Client: The target is the bacterial ribonuclease VapC: MAGILLDTSALYAIADRDDKWHKGMVDAVGGRAGDRIVPVSVLVESCYLVSTYLGVAAERRLVRAVIGGDFLLEGLNLRDLERAEAVLQKYADANIGFVDASIVAVAERLKVRTIATTDRRHFQLFRPKHCSTFELLP

The starting design is an 85-residue minibinder: VLSEEEEEEKEFKEFLREAAYEQMRNPLSPEVPSFVRELRENPALRKEFLKLAREAKASSSSSSSSAGSPSAILLKGIKVLLPNQ

In silico complex, binder last:
Amino acid sequence: MAGILLDTSALYAIADRDDKWHKGMVDAVGGRAGDRIVPVSVLVESCYLVSTYLGVAAERRLVRAVIGGDFLLEGLNLRDLERAEAVLQKYADANIGFVDASIVAVAERLKVRTIATTDRRHFQLFRPKHCSTFELLP
Amino acid sequence: VLSEEEEEEKEFKEFLREAAYEQMRNPLSPEVPSFVRELRENPALRKEFLKLAREAKASSSSSSSSAGSPSAILLKGIKVLLPNQ
Repeated sequence: MAGILLDTSALYAIADRDDKWHKGMVDAVGGRAGDRIVPVSVLVESCYLVSTYLGVAAERRLVRAVIGGDFLLEGLNLRDLERAEAVLQKYADANIGFVDASIVAVAERLKVRTIATTDRRHFQLFRPKHCSTFELLP
Repeated sequence: VLSEEEEEEKEFKEFLREAAYEQMRNPLSPEVPSFVRELRENPALRKEFLKLAREAKASSSSSSSSAGSPSAILLKGIKVLLPNQ
């Protein structure tokens, strides 16, 4: 499946026009064909950070962008949770959390190879089941 | 030329941006988001906090010190500026 999975840092950079990553992230994500996929775990974490650091109006704009179809919202099923647990165990010493593990699980299920993130160090470590390494944007 | 208020607002926004990225990489104490919301809504508290933050950054010139990180500064602000903590 062609598409881009966004992590929390990508959504935050898109939401904050003053962020140094903003223009680069918007251009990289907007210039690719296919869906811009946001796992529900990422949306929840992003809304928490955006409301805290940017304010409630910015949080509402992010939610409205998802409603309006700028992003494809993707849920998590029990198979994703089983896979995310295995990822957390495999990378236990890499300081990753559930949200990162859920992105790996969703990427494997959807056959998505591309992750938008500002934190390349975490996503460079993963060796998913469906490809050798992730392509990282920007 | 920016006014004093505009400079403080810019300084605060830059601080918050750094804090957001730190939180993305590390869990923070649950008091921190609540305090950030108070700082965003209370200009007088924000002014006192920025004085504390400048002092904390100035005293943490050591490369091994975490006392100058956004989370450390926010926790210090909670202790100093919110006496019920």

Where do they meet?

Consultant: All structures and outcomes here are computed, not measured. The site on the target includes a helical stretch with Tyr48, Leu49, Thr52 and Tyr53, a patch around Ser9 and Tyr12, and an acidic loop carrying Asp16, Asp18 and Asp19. The binder meets it with its first two helices.

Client: Take Met24Arg. The binder's Met24, in helix 1, rests against the target's Ser9, Tyr12 and Leu49.

Consultant: This swap is expected to hurt. The model cannot place the mutant reliably, so its contacts are unknown. A charged group probably sits poorly between an aromatic ring and a leucine.

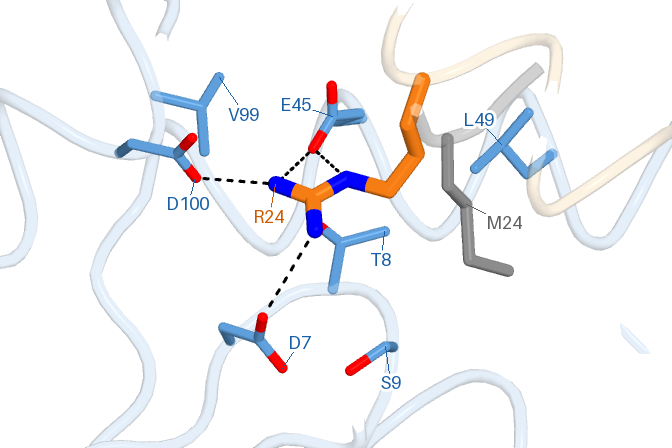
Met24Arg near the target's Ser9 and Leu49, with the old side chain gray, the new one orange and target residues blue. The close-ups each come from a single predicted structure, whose polar contacts are dashed; the description keeps to bonds found in a majority of the models.

Client: What about Val36Thr, in helix 2? The valine lies against the target's Thr52 and Tyr53.

Consultant: The mutant is less likely to bind, by the model, and its position is uncertain. Threonine has valine's shape but trades a methyl for a hydroxyl, suggesting that this spot prefers a nonpolar side chain.

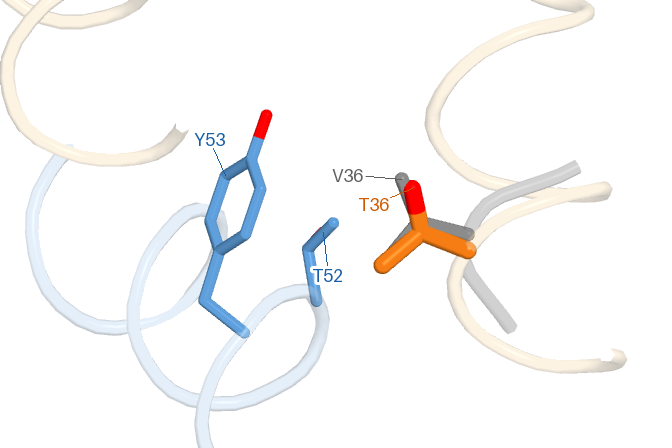
Val36Thr beside the target's Thr52 and Tyr53.

Client: And Gln23His? This helix 1 glutamine touches the target's Leu49 and Tyr53 and hydrogen-bonds to that tyrosine.

Consultant: It is predicted to improve binding, and the mutant becomes the current lead. Histidine keeps those interactions and also reaches the target's Tyr48. Elsewhere, the binder's Arg17 gains a hydrogen bond to the target's Asp18 backbone, while the binder's Tyr21 loses touch with Tyr12. A compact polar ring may fit between the tyrosines better than a flexible amide.

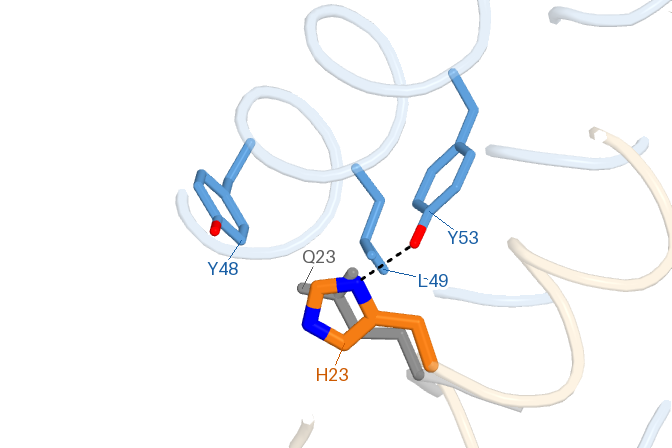
Gln23His with the target's Tyr48, Leu49 and Tyr53.

Client: Then His23Tyr, replacing the ring that meets the target's Tyr48, Leu49 and Tyr53?

Consultant: That is expected to hurt badly, and no dependable binding arrangement emerges. Tyrosine is longer, with its polar group at the far tip, so it may crowd the site and miss the hydrogen bond.

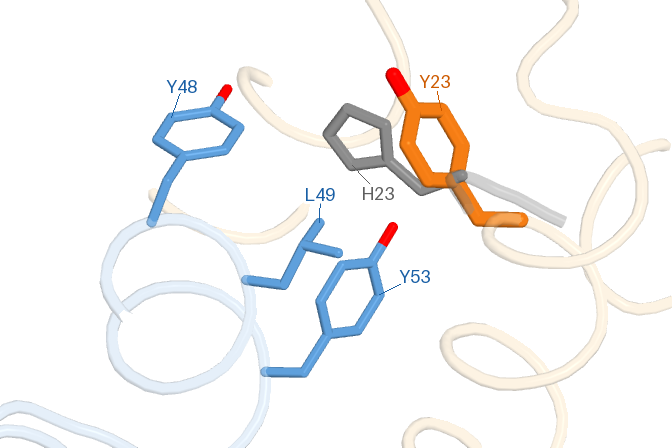
His23Tyr among the target's Tyr48, Leu49 and Tyr53.

Client: How does Leu28Phe fare? This binder loop residue only grazes the target's Tyr53.

Consultant: Predicted binding is about the same, and the current lead stays. Phenylalanine also just brushes Tyr53, so the position seems too peripheral for a larger side chain to matter.

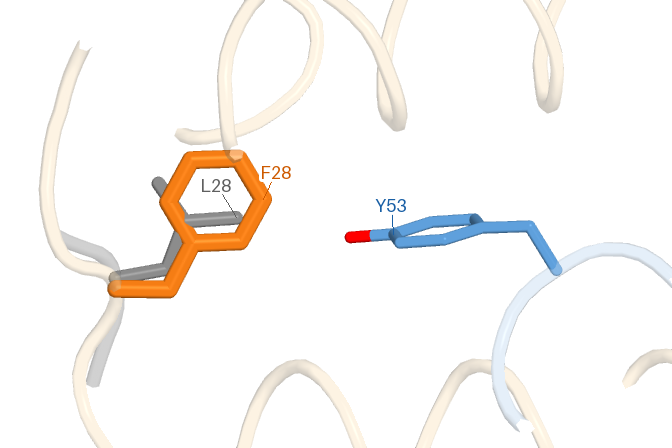
Leu28Phe near the target's Tyr53.

Client: Consider Met24Phe. In the current lead, the methionine contacts the target's Ser9 and Tyr12.

Consultant: By the model, this mutant is much less likely to bind, and its placement is unresolved. Being hydrophobic is apparently not enough here. Methionine's slim chain may bend into a space that a rigid ring cannot enter.

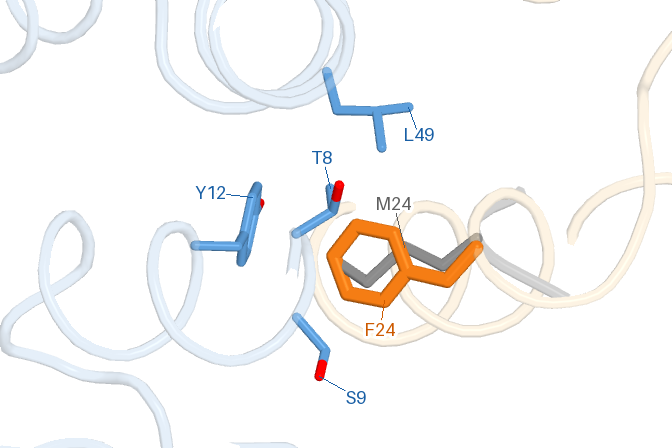
Met24Phe with the target's Thr8, Ser9, Tyr12 and Leu49.

Client: Suppose Tyr21Phe, His23Trp and Leu28Ile come together. The binder's Tyr21, in helix 1, hydrogen-bonds to the target's Asp19 and leans on it and on the target's Trp21. His23 meets Tyr48, Leu49 and Tyr53, which Leu28 also skims.

Consultant: The combination is predicted to impair binding severely, leaving no trustworthy picture of the complex. Phenylalanine lacks the hydroxyl for bonding to Asp19, and tryptophan may be too bulky at position 23, but the effects cannot be separated.

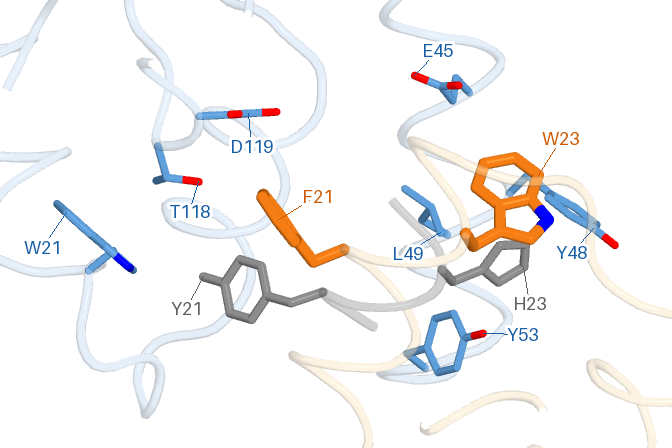
His23Trp and Tyr21Phe with the target's Trp21, Tyr48, Leu49 and Tyr53.

Client: What of Tyr21Trp, His23Thr and Arg37Thr? The original side chains hydrogen-bond to the target's Asp19, Tyr53 and Thr52 respectively, Arg37 doing so from helix 2.

Consultant: Together they are expected to hurt greatly, and the model settles on no clear docking. Each threonine may be too short to reach its partner, and tryptophan places its donor differently from tyrosine. Any of these could contribute.

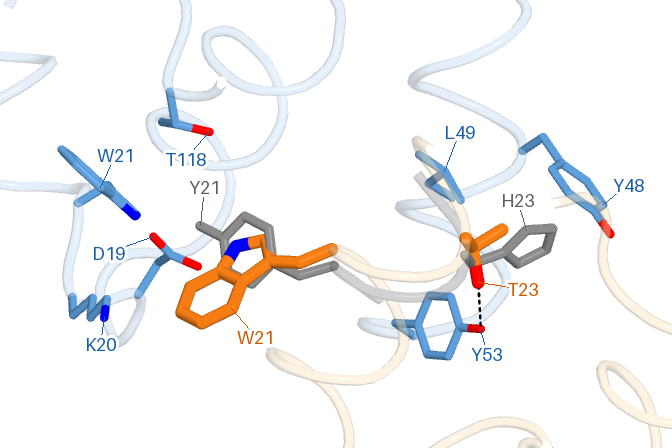
His23Thr and Tyr21Trp near the target's Asp19, Trp21, Leu49 and Tyr53.

Client: How about Leu16Gln, Met24Glu and Arg25Lys, all in helix 1? Leu16 lies on the target's Tyr53, Met24 on Ser9 and Tyr12, and Arg25 forms a salt bridge with Asp119.

Consultant: This mutant is far less likely to bind, by the model, with no reliable contacts to inspect. Lysine keeps the positive charge, so the polar replacements for hydrophobic side chains are the likelier cause, though none is isolated.

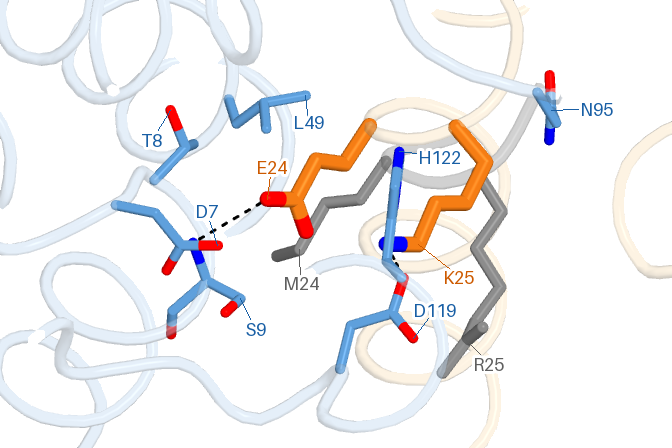
Met24Glu and Arg25Lys near the target's Ser9, Leu49 and Asp119.

Client: Take Arg17His, Ala19Leu and Ala20Glu, on the same helix. Arg17 makes a salt bridge with the target's Asp16, bonds to the Asp18 backbone and lies along Asp18 and Asp19. Both alanines touch the target's Tyr53, and Ala20 also meets Tyr12.

Consultant: These swaps are predicted to impair binding sharply, and the mutant's placement is doubtful. Glutamate may be too large and charged for the gap between the tyrosines, and histidine probably gives up the salt bridge. Neither can be blamed individually.

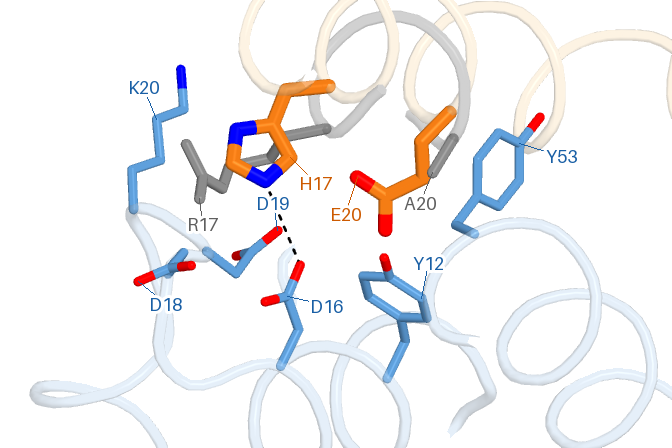
Arg17His and Ala20Glu with the target's Tyr12, Asp16, Asp18, Asp19 and Tyr53.

Client: And Ala19Arg alone, where the binder's alanine touches the target's Tyr53?

Consultant: It is expected to hurt a great deal. Arginine lies against Tyr53 and hydrogen-bonds to it, while the binder's Glu31 gains a bond to the target's Tyr48 and Met24 reaches Thr8. However, the binder's His23 stops resting on Tyr53, and Arg17 loses its bond to the Asp18 backbone. The long, charged side chain may disturb a better arrangement, so added contacts need not mean progress.

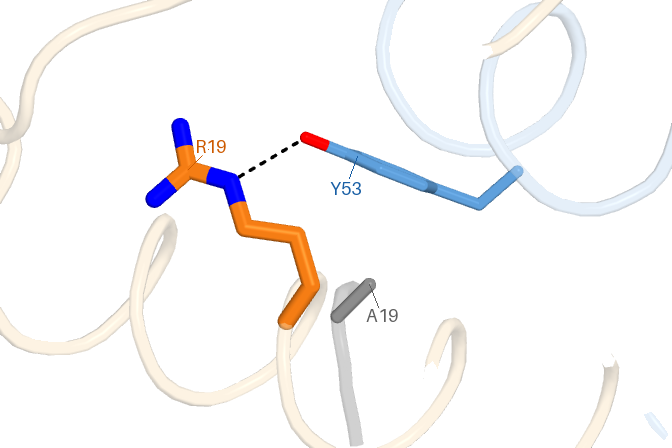
Ala19Arg beside the target's Tyr53.

Client: What does Val36Thr do with His23 present? The valine still sits against the target's Thr52 and Tyr53.

Consultant: Here too it is predicted to impair binding. This time the complex is interpretable, and threonine touches the same residues. That points to chemistry, perhaps a hydroxyl partly shielded from water without gaining a partner.

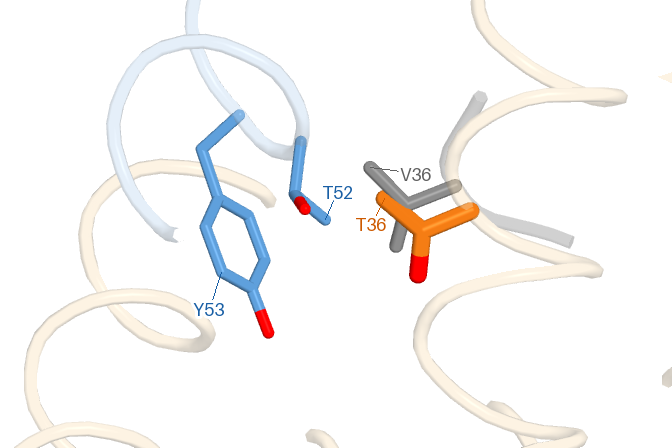
Val36Thr with the target's Thr52 and Tyr53.

Client: Consider Arg17Tyr, Ala20Val and His23Phe. Arg17 engages the target's acidic loop, Ala20 its Tyr12 and Tyr53, and His23 its Tyr48, Leu49 and Tyr53.

Consultant: By the model, binding becomes much less likely, and no arrangement is convincing. Tyrosine removes a charge, valine adds bulk in a possibly tight spot, and phenylalanine cannot make histidine's hydrogen bond. Their separate costs are unknown.

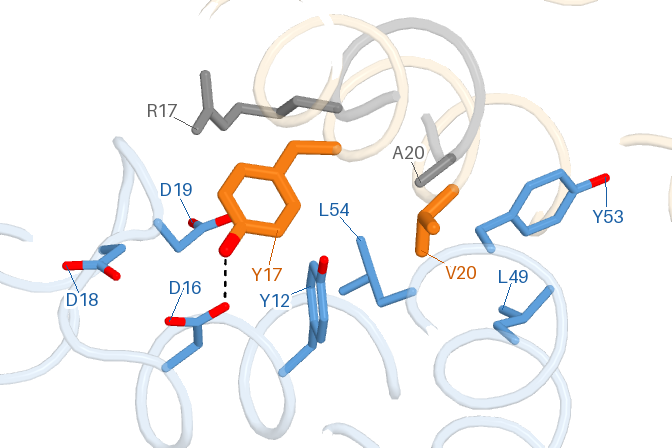
Arg17Tyr and Ala20Val near the target's Tyr12, Asp16, Asp18, Asp19 and Tyr53.

Client: What about Ala19Leu by itself, replacing the binder's methyl against the target's Tyr53?

Consultant: It is expected to make little difference and is not carried forward. Leucine rests on Tyr53 as alanine does. There is apparently room for a moderate nonpolar side chain, so arginine's problem is probably its charge or reach. The earlier combination containing this leucine more likely suffers from its other swaps.

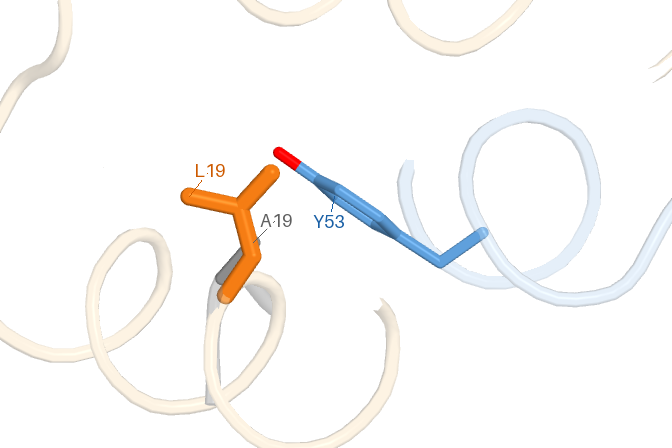
Ala19Leu next to the target's Tyr53.

Client: How do Glu14Gln, Pro33Val and Ser34Ala fare? In helix 2, Pro33 touches the target's Tyr48. Neither Ser34 beside it nor Glu14 in helix 1 has a lasting target contact.

Consultant: The set is expected to help, and this mutant is now the current lead. Val33 only brushes Tyr48 and Thr52, while Gln14 and Ala34 make no consistent contact. The binder's His23 loses Tyr48, and Arg17 loses its bond to the Asp18 backbone, so contacts do not explain the gain. A steadier helix 2, or less negative charge near the acidic loop, might contribute, but no single swap can take credit.

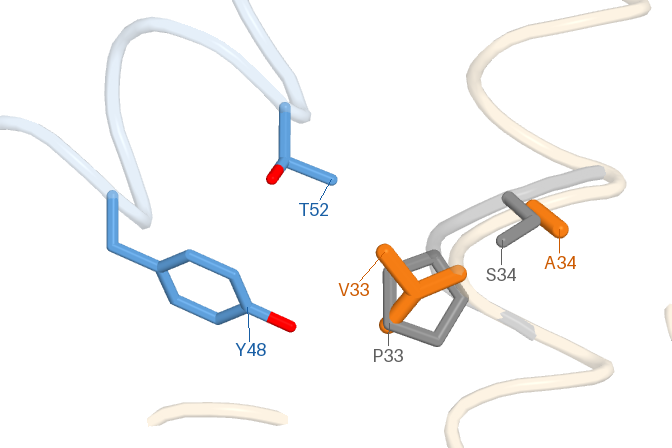
Pro33Val and Ser34Ala near the target's Tyr48 and Thr52.

Client: And Arg17Asn? The arginine still forms its salt bridge with the target's Asp16 and lies along Asp18 and Asp19.

Consultant: This mutant is more likely to bind, by the model, and takes over as the current lead. Asparagine gives up the salt bridge and hydrogen-bonds to the target's Asp19, while the binder's Tyr21 gains contact with the target's Tyr12 and Thr118. A short polar side chain may let the helix settle better against the loop.

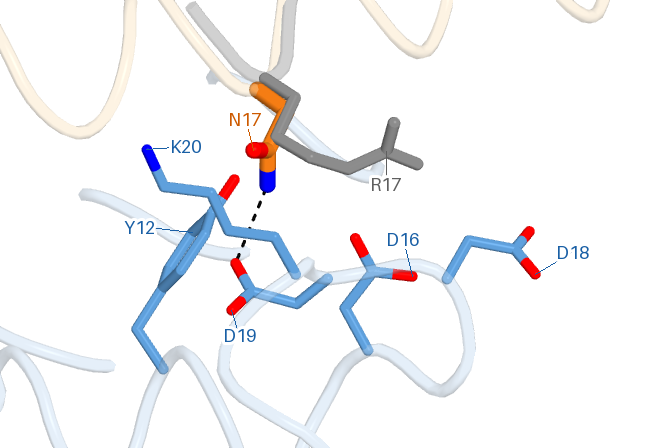
Arg17Asn with the target's Tyr12, Asp16, Asp18 and Asp19.

Client: Take Met24Ile, Arg25Tyr and Arg40Tyr. Met24 contacts the target's Ser9, Tyr12 and Leu49, and Arg25 scarcely reaches Asn95. Arg40, in helix 2, hydrogen-bonds to the backbone of Ser51 and Thr52 and lies against Thr52 and Tyr53.

Consultant: They are predicted to impair binding heavily, so the current lead stands. Ile24 keeps methionine's partners, and Tyr25 bonds to the target's Thr118 and touches Asp119. Tyr40 shifts to Leu54 and Gly55, bonding to the Leu54 backbone. Losing arginine's hold on the end of that target helix may be costly, as may isoleucine's branching, but neither is isolated.

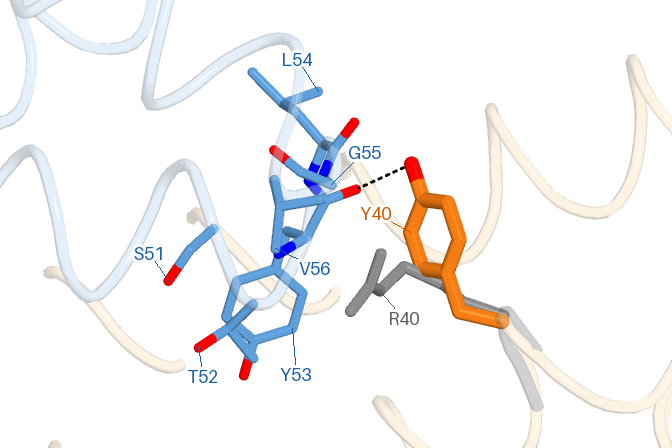
Arg40Tyr beside the target's Ser51, Thr52, Tyr53, Leu54 and Gly55.

Client: Which design is best overall?

Consultant: The one carrying Glu14Gln, Arg17Asn, Gln23His, Pro33Val and Ser34Ala. It is far more likely to bind than the start, by the model, and its interface is predicted with confidence.

Its sequence is: VLSEEEEEEKEFKQFLNEAAYEHMRNPLSPEVVAFVRELRENPALRKEFLKLAREAKASSSSSSSSAGSPSAILLKGIKVLLPNQ

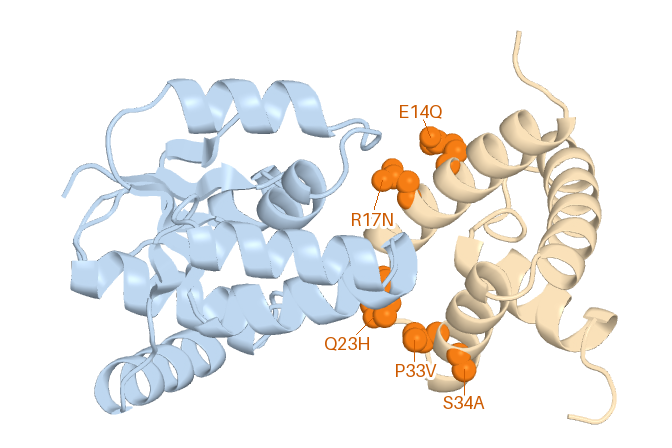
The final complex, with the target pale blue, the binder pale orange and side chains that differ from the start as orange spheres.

Client: So what does this target want from a binder?

Consultant: The predictions favor close, largely nonpolar cover for the target's Tyr53, supplied by the binder's Leu16, Ala19, Ala20 and Val36. At binder position 23 they favor a compact ring that can hydrogen-bond to that tyrosine, and at 24 a flexible methionine against the target's Ser9, Tyr12 and Leu49.

At the acidic loop, they prefer asparagine to arginine at binder position 17, bonding to the target's Asp19 alongside the binder's Tyr21. The binder's Lys13 pairs with Asp18, and Arg37 and Arg40 bond around the target's Thr52. Support for keeping these last four, and Leu16 and Ala20, rests only on modelled contacts or combined swaps.

Binder positions 19 and 28 tolerate leucine and phenylalanine respectively, without predicted gain. The predictions argue against arginine at 19 or 24, phenylalanine at 24, tyrosine at 23 and threonine at 36.